Engineer: The target is a VOC domain-containing protein, or possibly one domain of it, and the binder is a 77-residue minibinder.

Target sequence: MIHHVQVACPAGSEARLRAFYSGTLGWTELDKPPLLAARGGCWFRVPGLGGPDGELHVGVEADFRPARKAHPAFVVDVDAVAAALAAAHHPVRWADPAEIPGRRRFHTFDPVGNRLEFLGTDPGATGRSSGT

Starting binder: REYTPEERALVEEARRRLDELYEKYKDDPDYEVTVVRRPYDPGEKPYAFWFDDPDQPIMAPDPETGYIIMLYVQKKQ

The predicted pose of the binder on its target:
Amino acid sequence: MIHHVQVACPAGSEARLRAFYSGTLGWTELDKPPLLAARGGCWFRVPGLGGPDGELHVGVEADFRPARKAHPAFVVDVDAVAAALAAAHHPVRWADPAEIPGRRRFHTFDPVGNRLEFLGTDPGATGRSSGT
Amino acid sequence: REYTPEERALVEEARRRLDELYEKYKDDPDYEVTVVRRPYDPGEKPYAFWFDDPDQPIMAPDPETGYIIMLYVQKKQ
Repeated sequence: MIHHVQVACPAGSEARLRAFYSGTLGWTELDKPPLLAARGGCWFRVPGLGGPDGELHVGVEADFRPARKAHPAFVVDVDAVAAALAAAHHPVRWADPAEIPGRRRFHTFDPVGNRLEFLGTDPGATGRSSGT
Repeated sequence: REYTPEERALVEEARRRLDELYEKYKDDPDYEVTVVRRPYDPGEKPYAFWFDDPDQPIMAPDPETGYIIMLYVQKKQ
């Protein structure tokens, strides 16, 4: 099990990251330990859907440049997250469902350019077609 | 907004690359161009980045309008 994923950000971007991860996505911001708080950045709790919660750590990096391909992927209520992003006028790019049959997923970029992937539990992949 | 000379150079290069990418792909039927723009937050330090590949994002502030623009191009599937 993964405890957390870390991505990076430029110094001074914390308000914008909070608006996205807490404001738009609804993830609770976590207090950083005091010795780490001076480094800037912000941490968020990622809700587990039927499992344990994880964390996303966004750390300040000098000369930040987002990764070309590397990105985290989160299991979420994919329709709820897509709707929240669309309401905030944030792009949602749904993947071709033939790429991973039974998995609805999309990716986007956070406000500093980190690639993010969101994917849901496909009812067809679990054999359920209704009921929650 | 006051930029250092180094910040200004990065912003101008990123803007140039962003405009070139947009002009190249805006009318290409095989590609989707995504543009995200927002105003600066108070106290936000400008930053800019780019990649050479068109399917990777470019981010550039526009100091004349007070917006930050992120642009990327993706081949339609």

What does the site look like?

Analyst: It is mostly loops and strands. Target P66, P91, F109 and V112 offer nonpolar surfaces, alongside arginines R16, R65, R68 and R93. All structures and binding changes here are computed, not measured in the lab.

Engineer: What is the net effect of the binder substitutions F51W and D53W?

Analyst: A predicted loss in binding. In the starting binder's loop, F51 rests against target R65 and P66, while D53 pairs with target R68. Two tryptophans add bulk and remove that negative charge, though their placement is uncertain. The starting design stays.

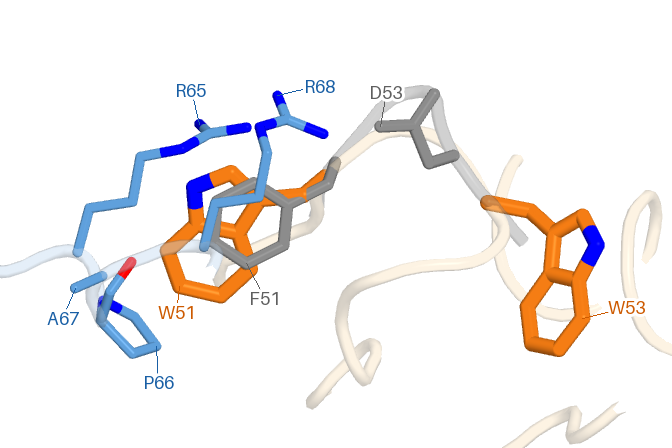
F51W and D53W overlaid on the earlier pose near target R65, P66 and R68, with old side chains gray, new ones orange and target residues blue. Here and below, any dashes link polar atoms that lie close in one sampled model; some don't hold up in repeat predictions, and the text doesn't count them.

Engineer: Do Y47R, F49P and F51Y make a better or a worse binder?

Analyst: A worse one, as modelled, with no reliable pose. The binder's loop aromatics originally cover target P10, F64, P66 and V112. Two rings disappear, and proline may also distort the loop.

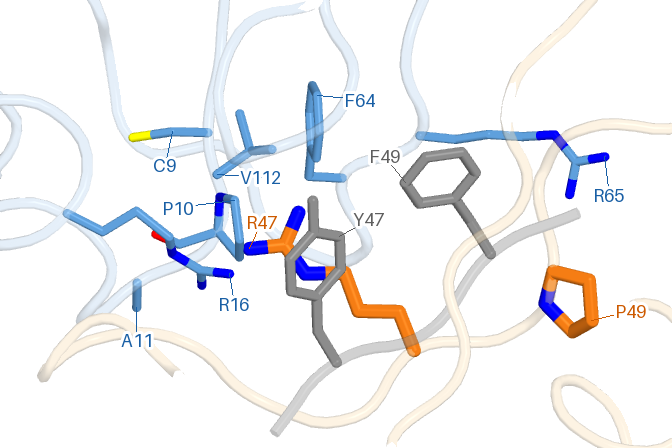
Y47R and F49P overlaid on the earlier pose near target P10, F64 and V112.

Engineer: Does binding survive K45R, Y47R and F49L intact?

Analyst: No, it is predicted to weaken. Binder K45 only grazes target A11, whereas Y47 and F49 make fuller contacts. The new arrangement is unclear, but arginine may suit the tyrosine's nonpolar surroundings poorly.

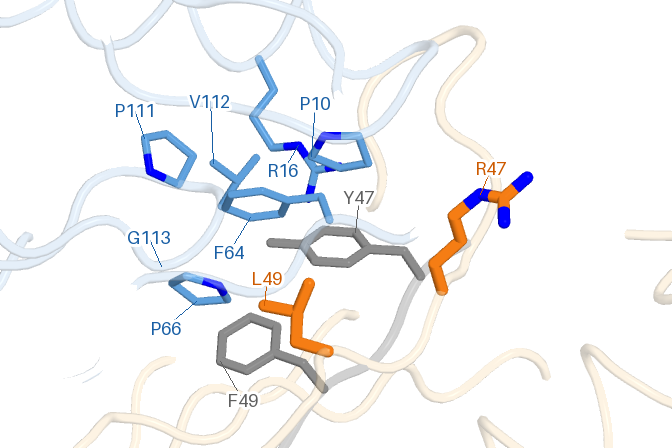
Y47R and F49L overlaid on the earlier pose near target P10, P66 and V112.

Engineer: What is the net effect of P57I and Y72E?

Analyst: A loss in computed binding. Binder P57, in the loop, and Y72, on the third strand, both touch target F109. Glutamate is probably a poor partner for that ring, although no dependable pose shows this.

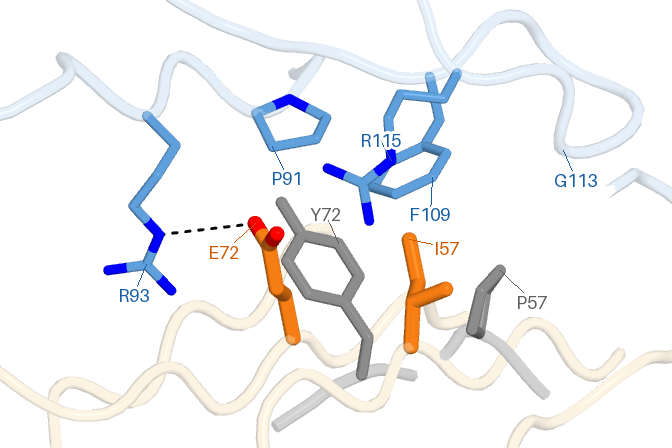
P57I and Y72E near target P91, R93 and F109.

Engineer: Is the binder better or worse with M70Q and Q74E?

Analyst: Worse, by prediction. On the binder's third strand, M70 meets target F109 and Q74 hydrogen-bonds to target R93. Added polarity beside F109 may cost packing, but the new contacts are unresolved.

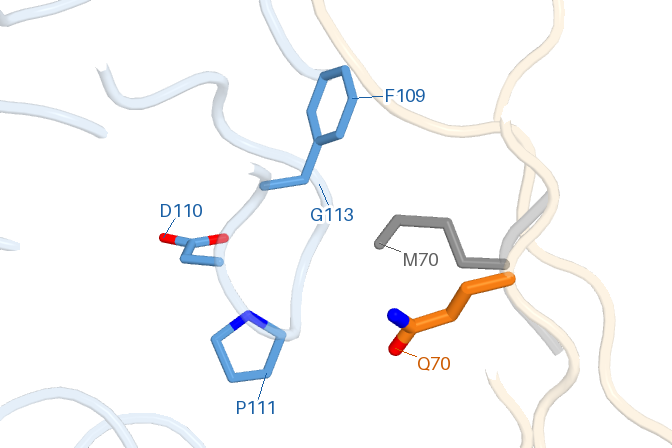
M70Q overlaid on the earlier pose near target F109 and P111.

Engineer: Does binding hold up under E44L, F51D and Q74D?

Analyst: No, modelled binding weakens, and the pose is uncertain. Leucine cannot keep binder E44's salt bridge to target R16. The aspartates remove a ring beside target P66 and shorten the side chain reaching target R93.

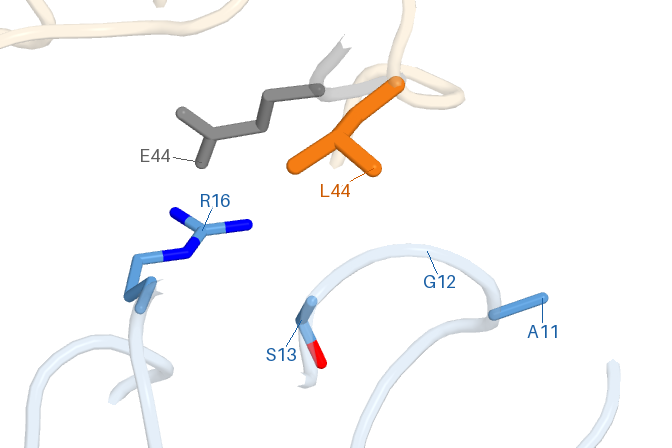
E44L overlaid on the earlier pose near target G12 and R16.

Engineer: What do F51E, P57W and M59D do overall?

Analyst: They lower predicted binding. Binder F51 and second-strand M59 originally touch target P66 and V112, respectively. Charges there, or tryptophan crowding target F109, could be responsible; no trustworthy pose settles it.

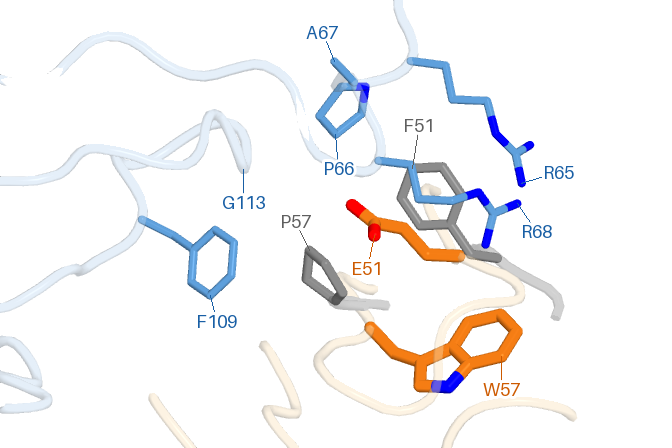
F51E and P57W overlaid on the earlier pose near target P66, R68 and F109.

Engineer: Do Y47W and K75Y give a better or a worse binder?

Analyst: A worse one is predicted. Binder Y47 hydrogen-bonds to target V112's backbone, while K75 has no lasting contact. Tryptophan is larger and lacks the hydroxyl, so it may fit poorly, though its position is unsettled.

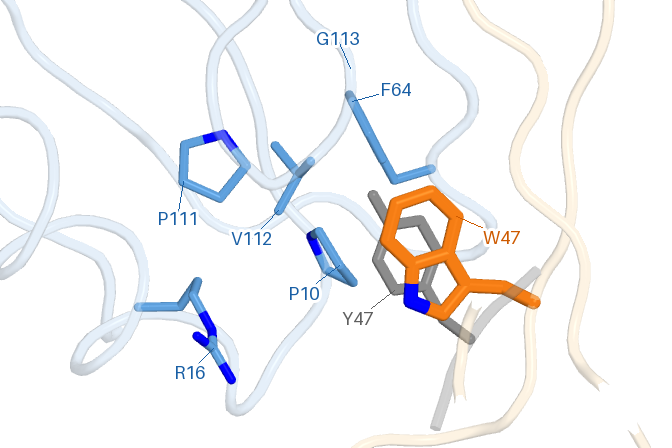
Y47W near target P10, F64 and V112.

Engineer: Does binding survive F51I and I68M?

Analyst: Not intact, in the prediction. Binder I68 only brushes target R16, while F51 lies against target R65 and P66. Branched isoleucine may not replace a flat ring well, but the new geometry is uncertain.

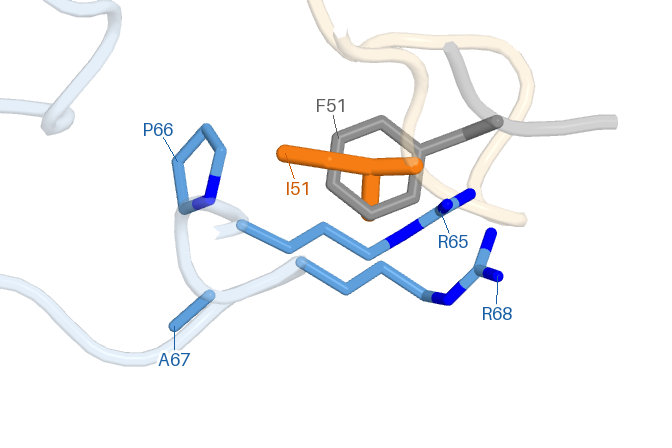
F51I overlaid on the earlier pose near target R65 and P66.

Engineer: What is the net result of K45G, Y47N and F49N?

Analyst: An expected loss in binding, without a clear pose. Small polar side chains replace the rings covering target P10, P66 and V112, and glycine may loosen the binder's loop.

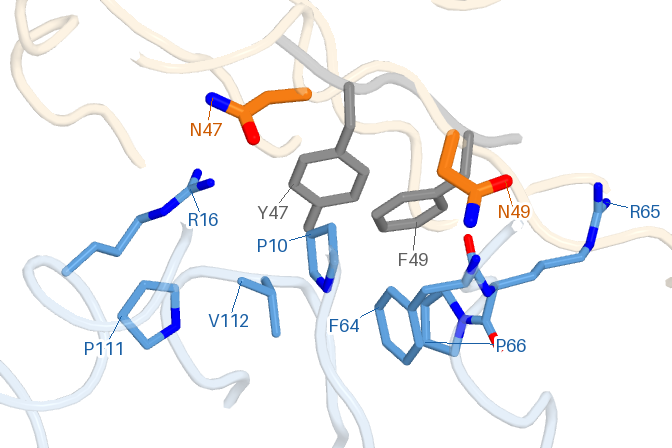
Y47N and F49N overlaid on the earlier pose near target P10, P66 and V112.

Engineer: Is a design with V36A and M59Q better or worse?

Analyst: Worse, as computed. Binder V36, on the first strand, touches target P91, and M59 touches target V112. Both substitutions reduce nonpolar surface, a plausible cause, although the new contacts are unknown.

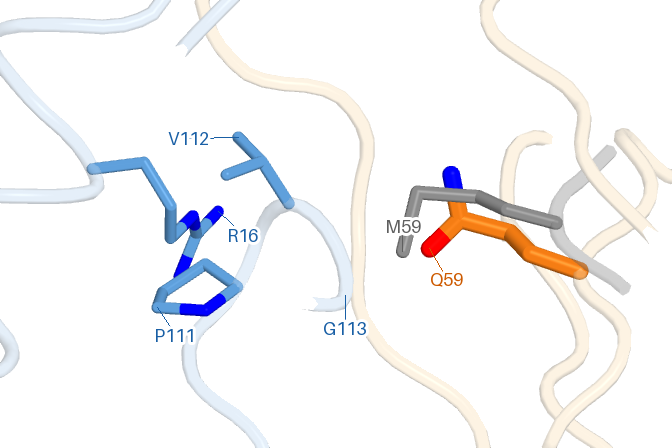
M59Q near target P111, V112 and G113.

Engineer: Does binding withstand Y47R with F51I?

Analyst: No, predicted binding falls, with no settled pose. The binder loses rings against target F64 and P66. Both substitutions appear in earlier weaker designs, but neither appears alone.

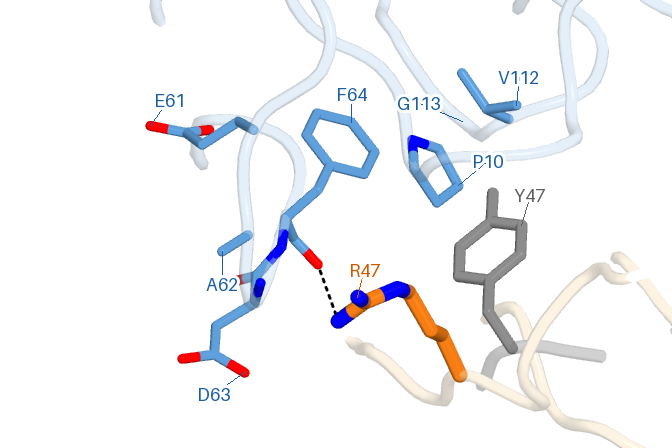
Y47R near target P10, F64 and V112.

Engineer: What is the overall effect of T34L, F49L and Q74L?

Analyst: A modelled loss, so the starting binder remains the best design so far. Binder T34 and F49 originally touch target P91 and P66, respectively. The leucines cannot be placed reliably, but their side chains cannot reproduce binder Q74's hydrogen bond to target R93.

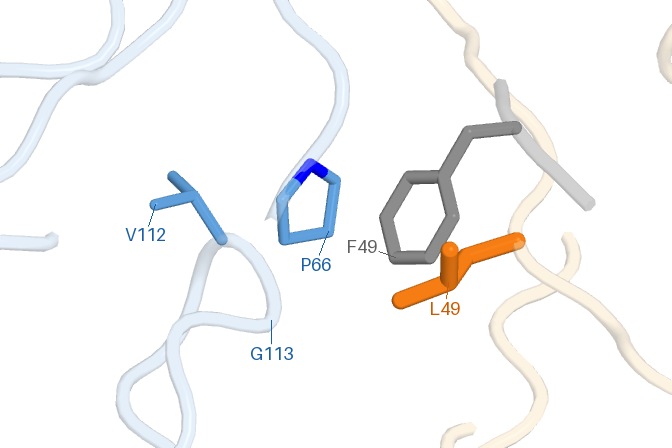
F49L near target P66, V112 and G113.

Engineer: Do R38I, M59F and Y67E make the binder better or worse?

Analyst: Far better, by prediction, and all three carry forward. Binder R38 puts a positive charge beside target R16; I38 keeps that contact without the charge and also reaches target P111. Binder F59 spreads over target P111, V112 and G113, where methionine meets only V112. Binder I68 also gains contact with target R16, while position 67 has no stable contact before or after. Less repulsion and broader packing probably help, but their shares are inseparable.

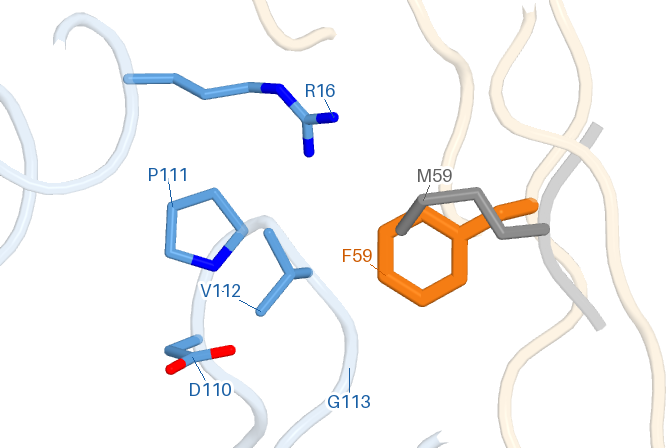
M59F near target P111, V112 and G113.

Engineer: Does that design's binding survive V36Y, F49V and F59N intact?

Analyst: No, it is predicted to weaken greatly. Binder Y36 still touches target H90, and V49 meets target R65 and P66. N59, however, scarcely reaches target P111, V112 and G113, suggesting that covering this patch matters.

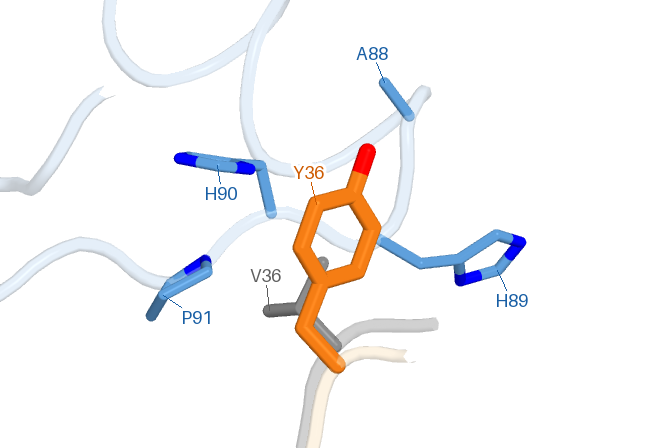
V36Y near target H89, H90 and P91.

Engineer: What is the net effect of E44N, Y47F and Y72Q on the best design so far?

Analyst: A large predicted loss. Binder N44 loses the salt bridge to target R16, and F47 loses both the hydrogen bond to target V112 and contact with target F64. Binder Q72 still touches target P91 and F109. New salt bridges, including binder D41 to target R16, apparently do not compensate.

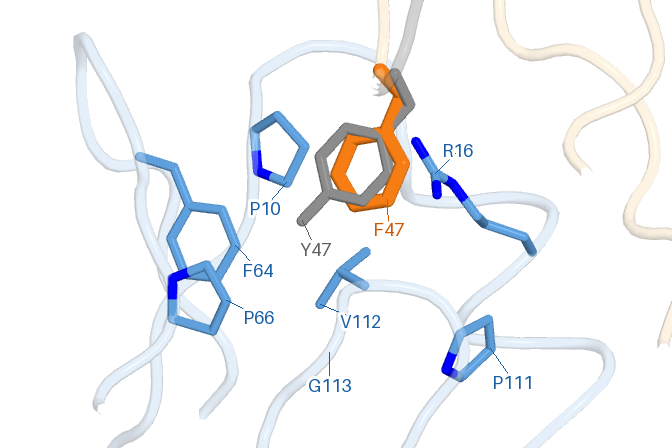
Y47F near target P10, R16 and V112.

Engineer: Is the binder better or worse with V36S and D41A?

Analyst: Better, as modelled, and both are kept. Binder S36 trades packing against target H90 for a hydrogen bond to target H89's backbone, while binder T34 picks up the H90 contact. Binder D41 only skims target G12, and alanine makes no lasting contact. The new bond may explain the gain, though neither substitution is isolated.

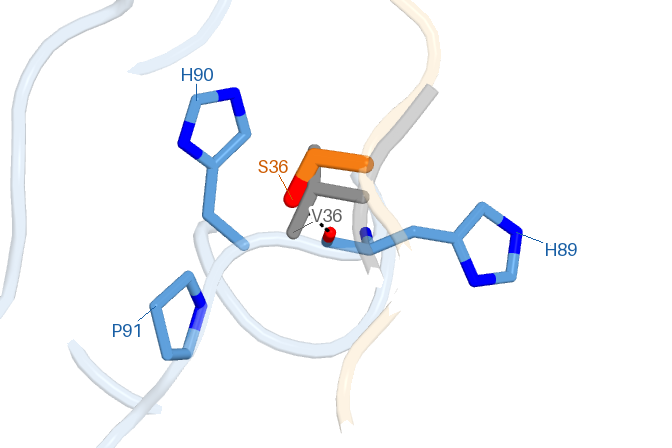
V36S near target H89, H90 and P91.

Engineer: Does binding stay intact with V35T, F49A and F51K?

Analyst: No, computed binding drops sharply. Binder A49 no longer reaches target P66. Binder K51 hydrogen-bonds to that proline's backbone but stops packing against it, while position 35 still just grazes target H89. Stripping both rings from the proline is a likely cause.

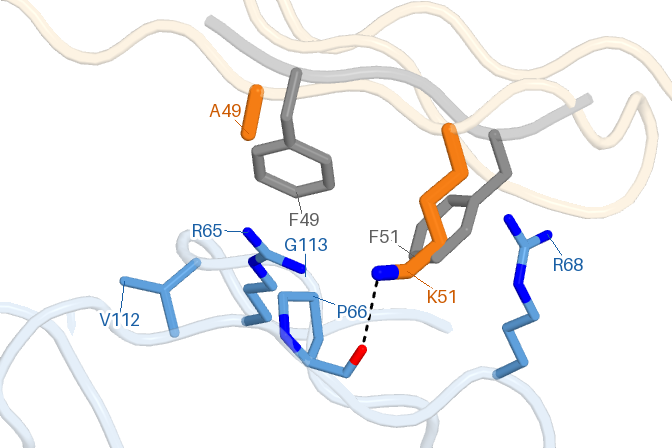
F49A and F51K near target R65, P66 and R68.

Engineer: What is the net effect of P57Y and Q74E?

Analyst: A large loss in predicted binding. Binder Y57 keeps contact with target F109 and hydrogen-bonds to target G113's backbone. Binder E74 exchanges a hydrogen bond to target V92's backbone for a salt bridge with target R93. Yet binder T34 loses target H90 and P91, and binder I38 loses target R16, so the local gains may come at the expense of the overall fit.

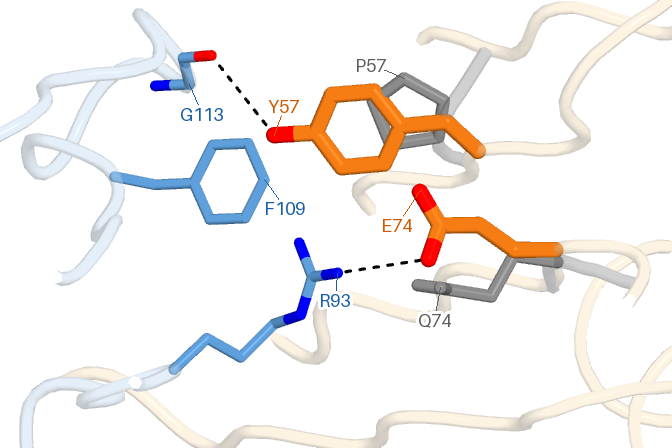
P57Y and Q74E near target R93, F109 and G113, with the old binder overlaid on the new pose.

Engineer: Which design is best overall?

Analyst: The one carrying V36S, R38I, D41A, M59F and Y67E. It is predicted to bind far better than the start, with a confidently modelled interface.

Final binder: REYTPEERALVEEARRRLDELYEKYKDDPDYEVTVSRIPYAPGEKPYAFWFDDPDQPIFAPDPETGEIIMLYVQKKQ

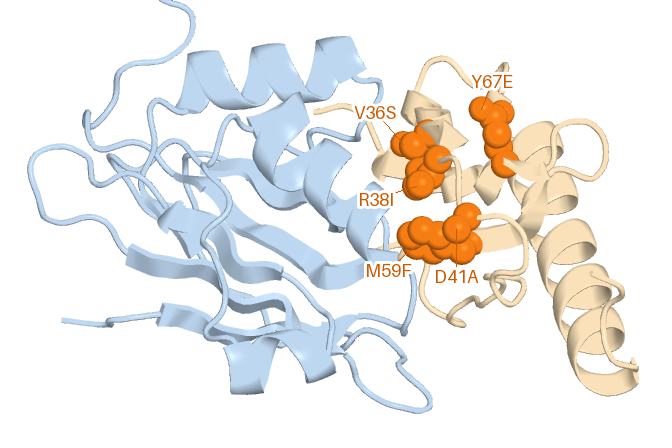
The whole final complex, with the target pale blue, the binder pale orange and side chains that differ from the start as orange spheres.

Engineer: What does this target want from a binder?

Analyst: The predictions favor broad nonpolar coverage, although grouped substitutions make each position's preference an inference. Binder I38 and F59 provide uncharged bulk around target R16, P111 and V112. Rings at binder 49 and 51 cover target P66, and binder P57, M70 and Y72 surround target F109.

They also favor well-placed polar groups: binder S36, Y47 and Q74 bond to the backbones of target H89, V112 and V92, respectively. Acidic binder E44 pairs with target R16, and binder D55 with target R93 and R115.

They argue against positive charge at binder 38, small or polar replacements for the rings at 47, 49, 51 and 59, and new bonds that cost packing elsewhere.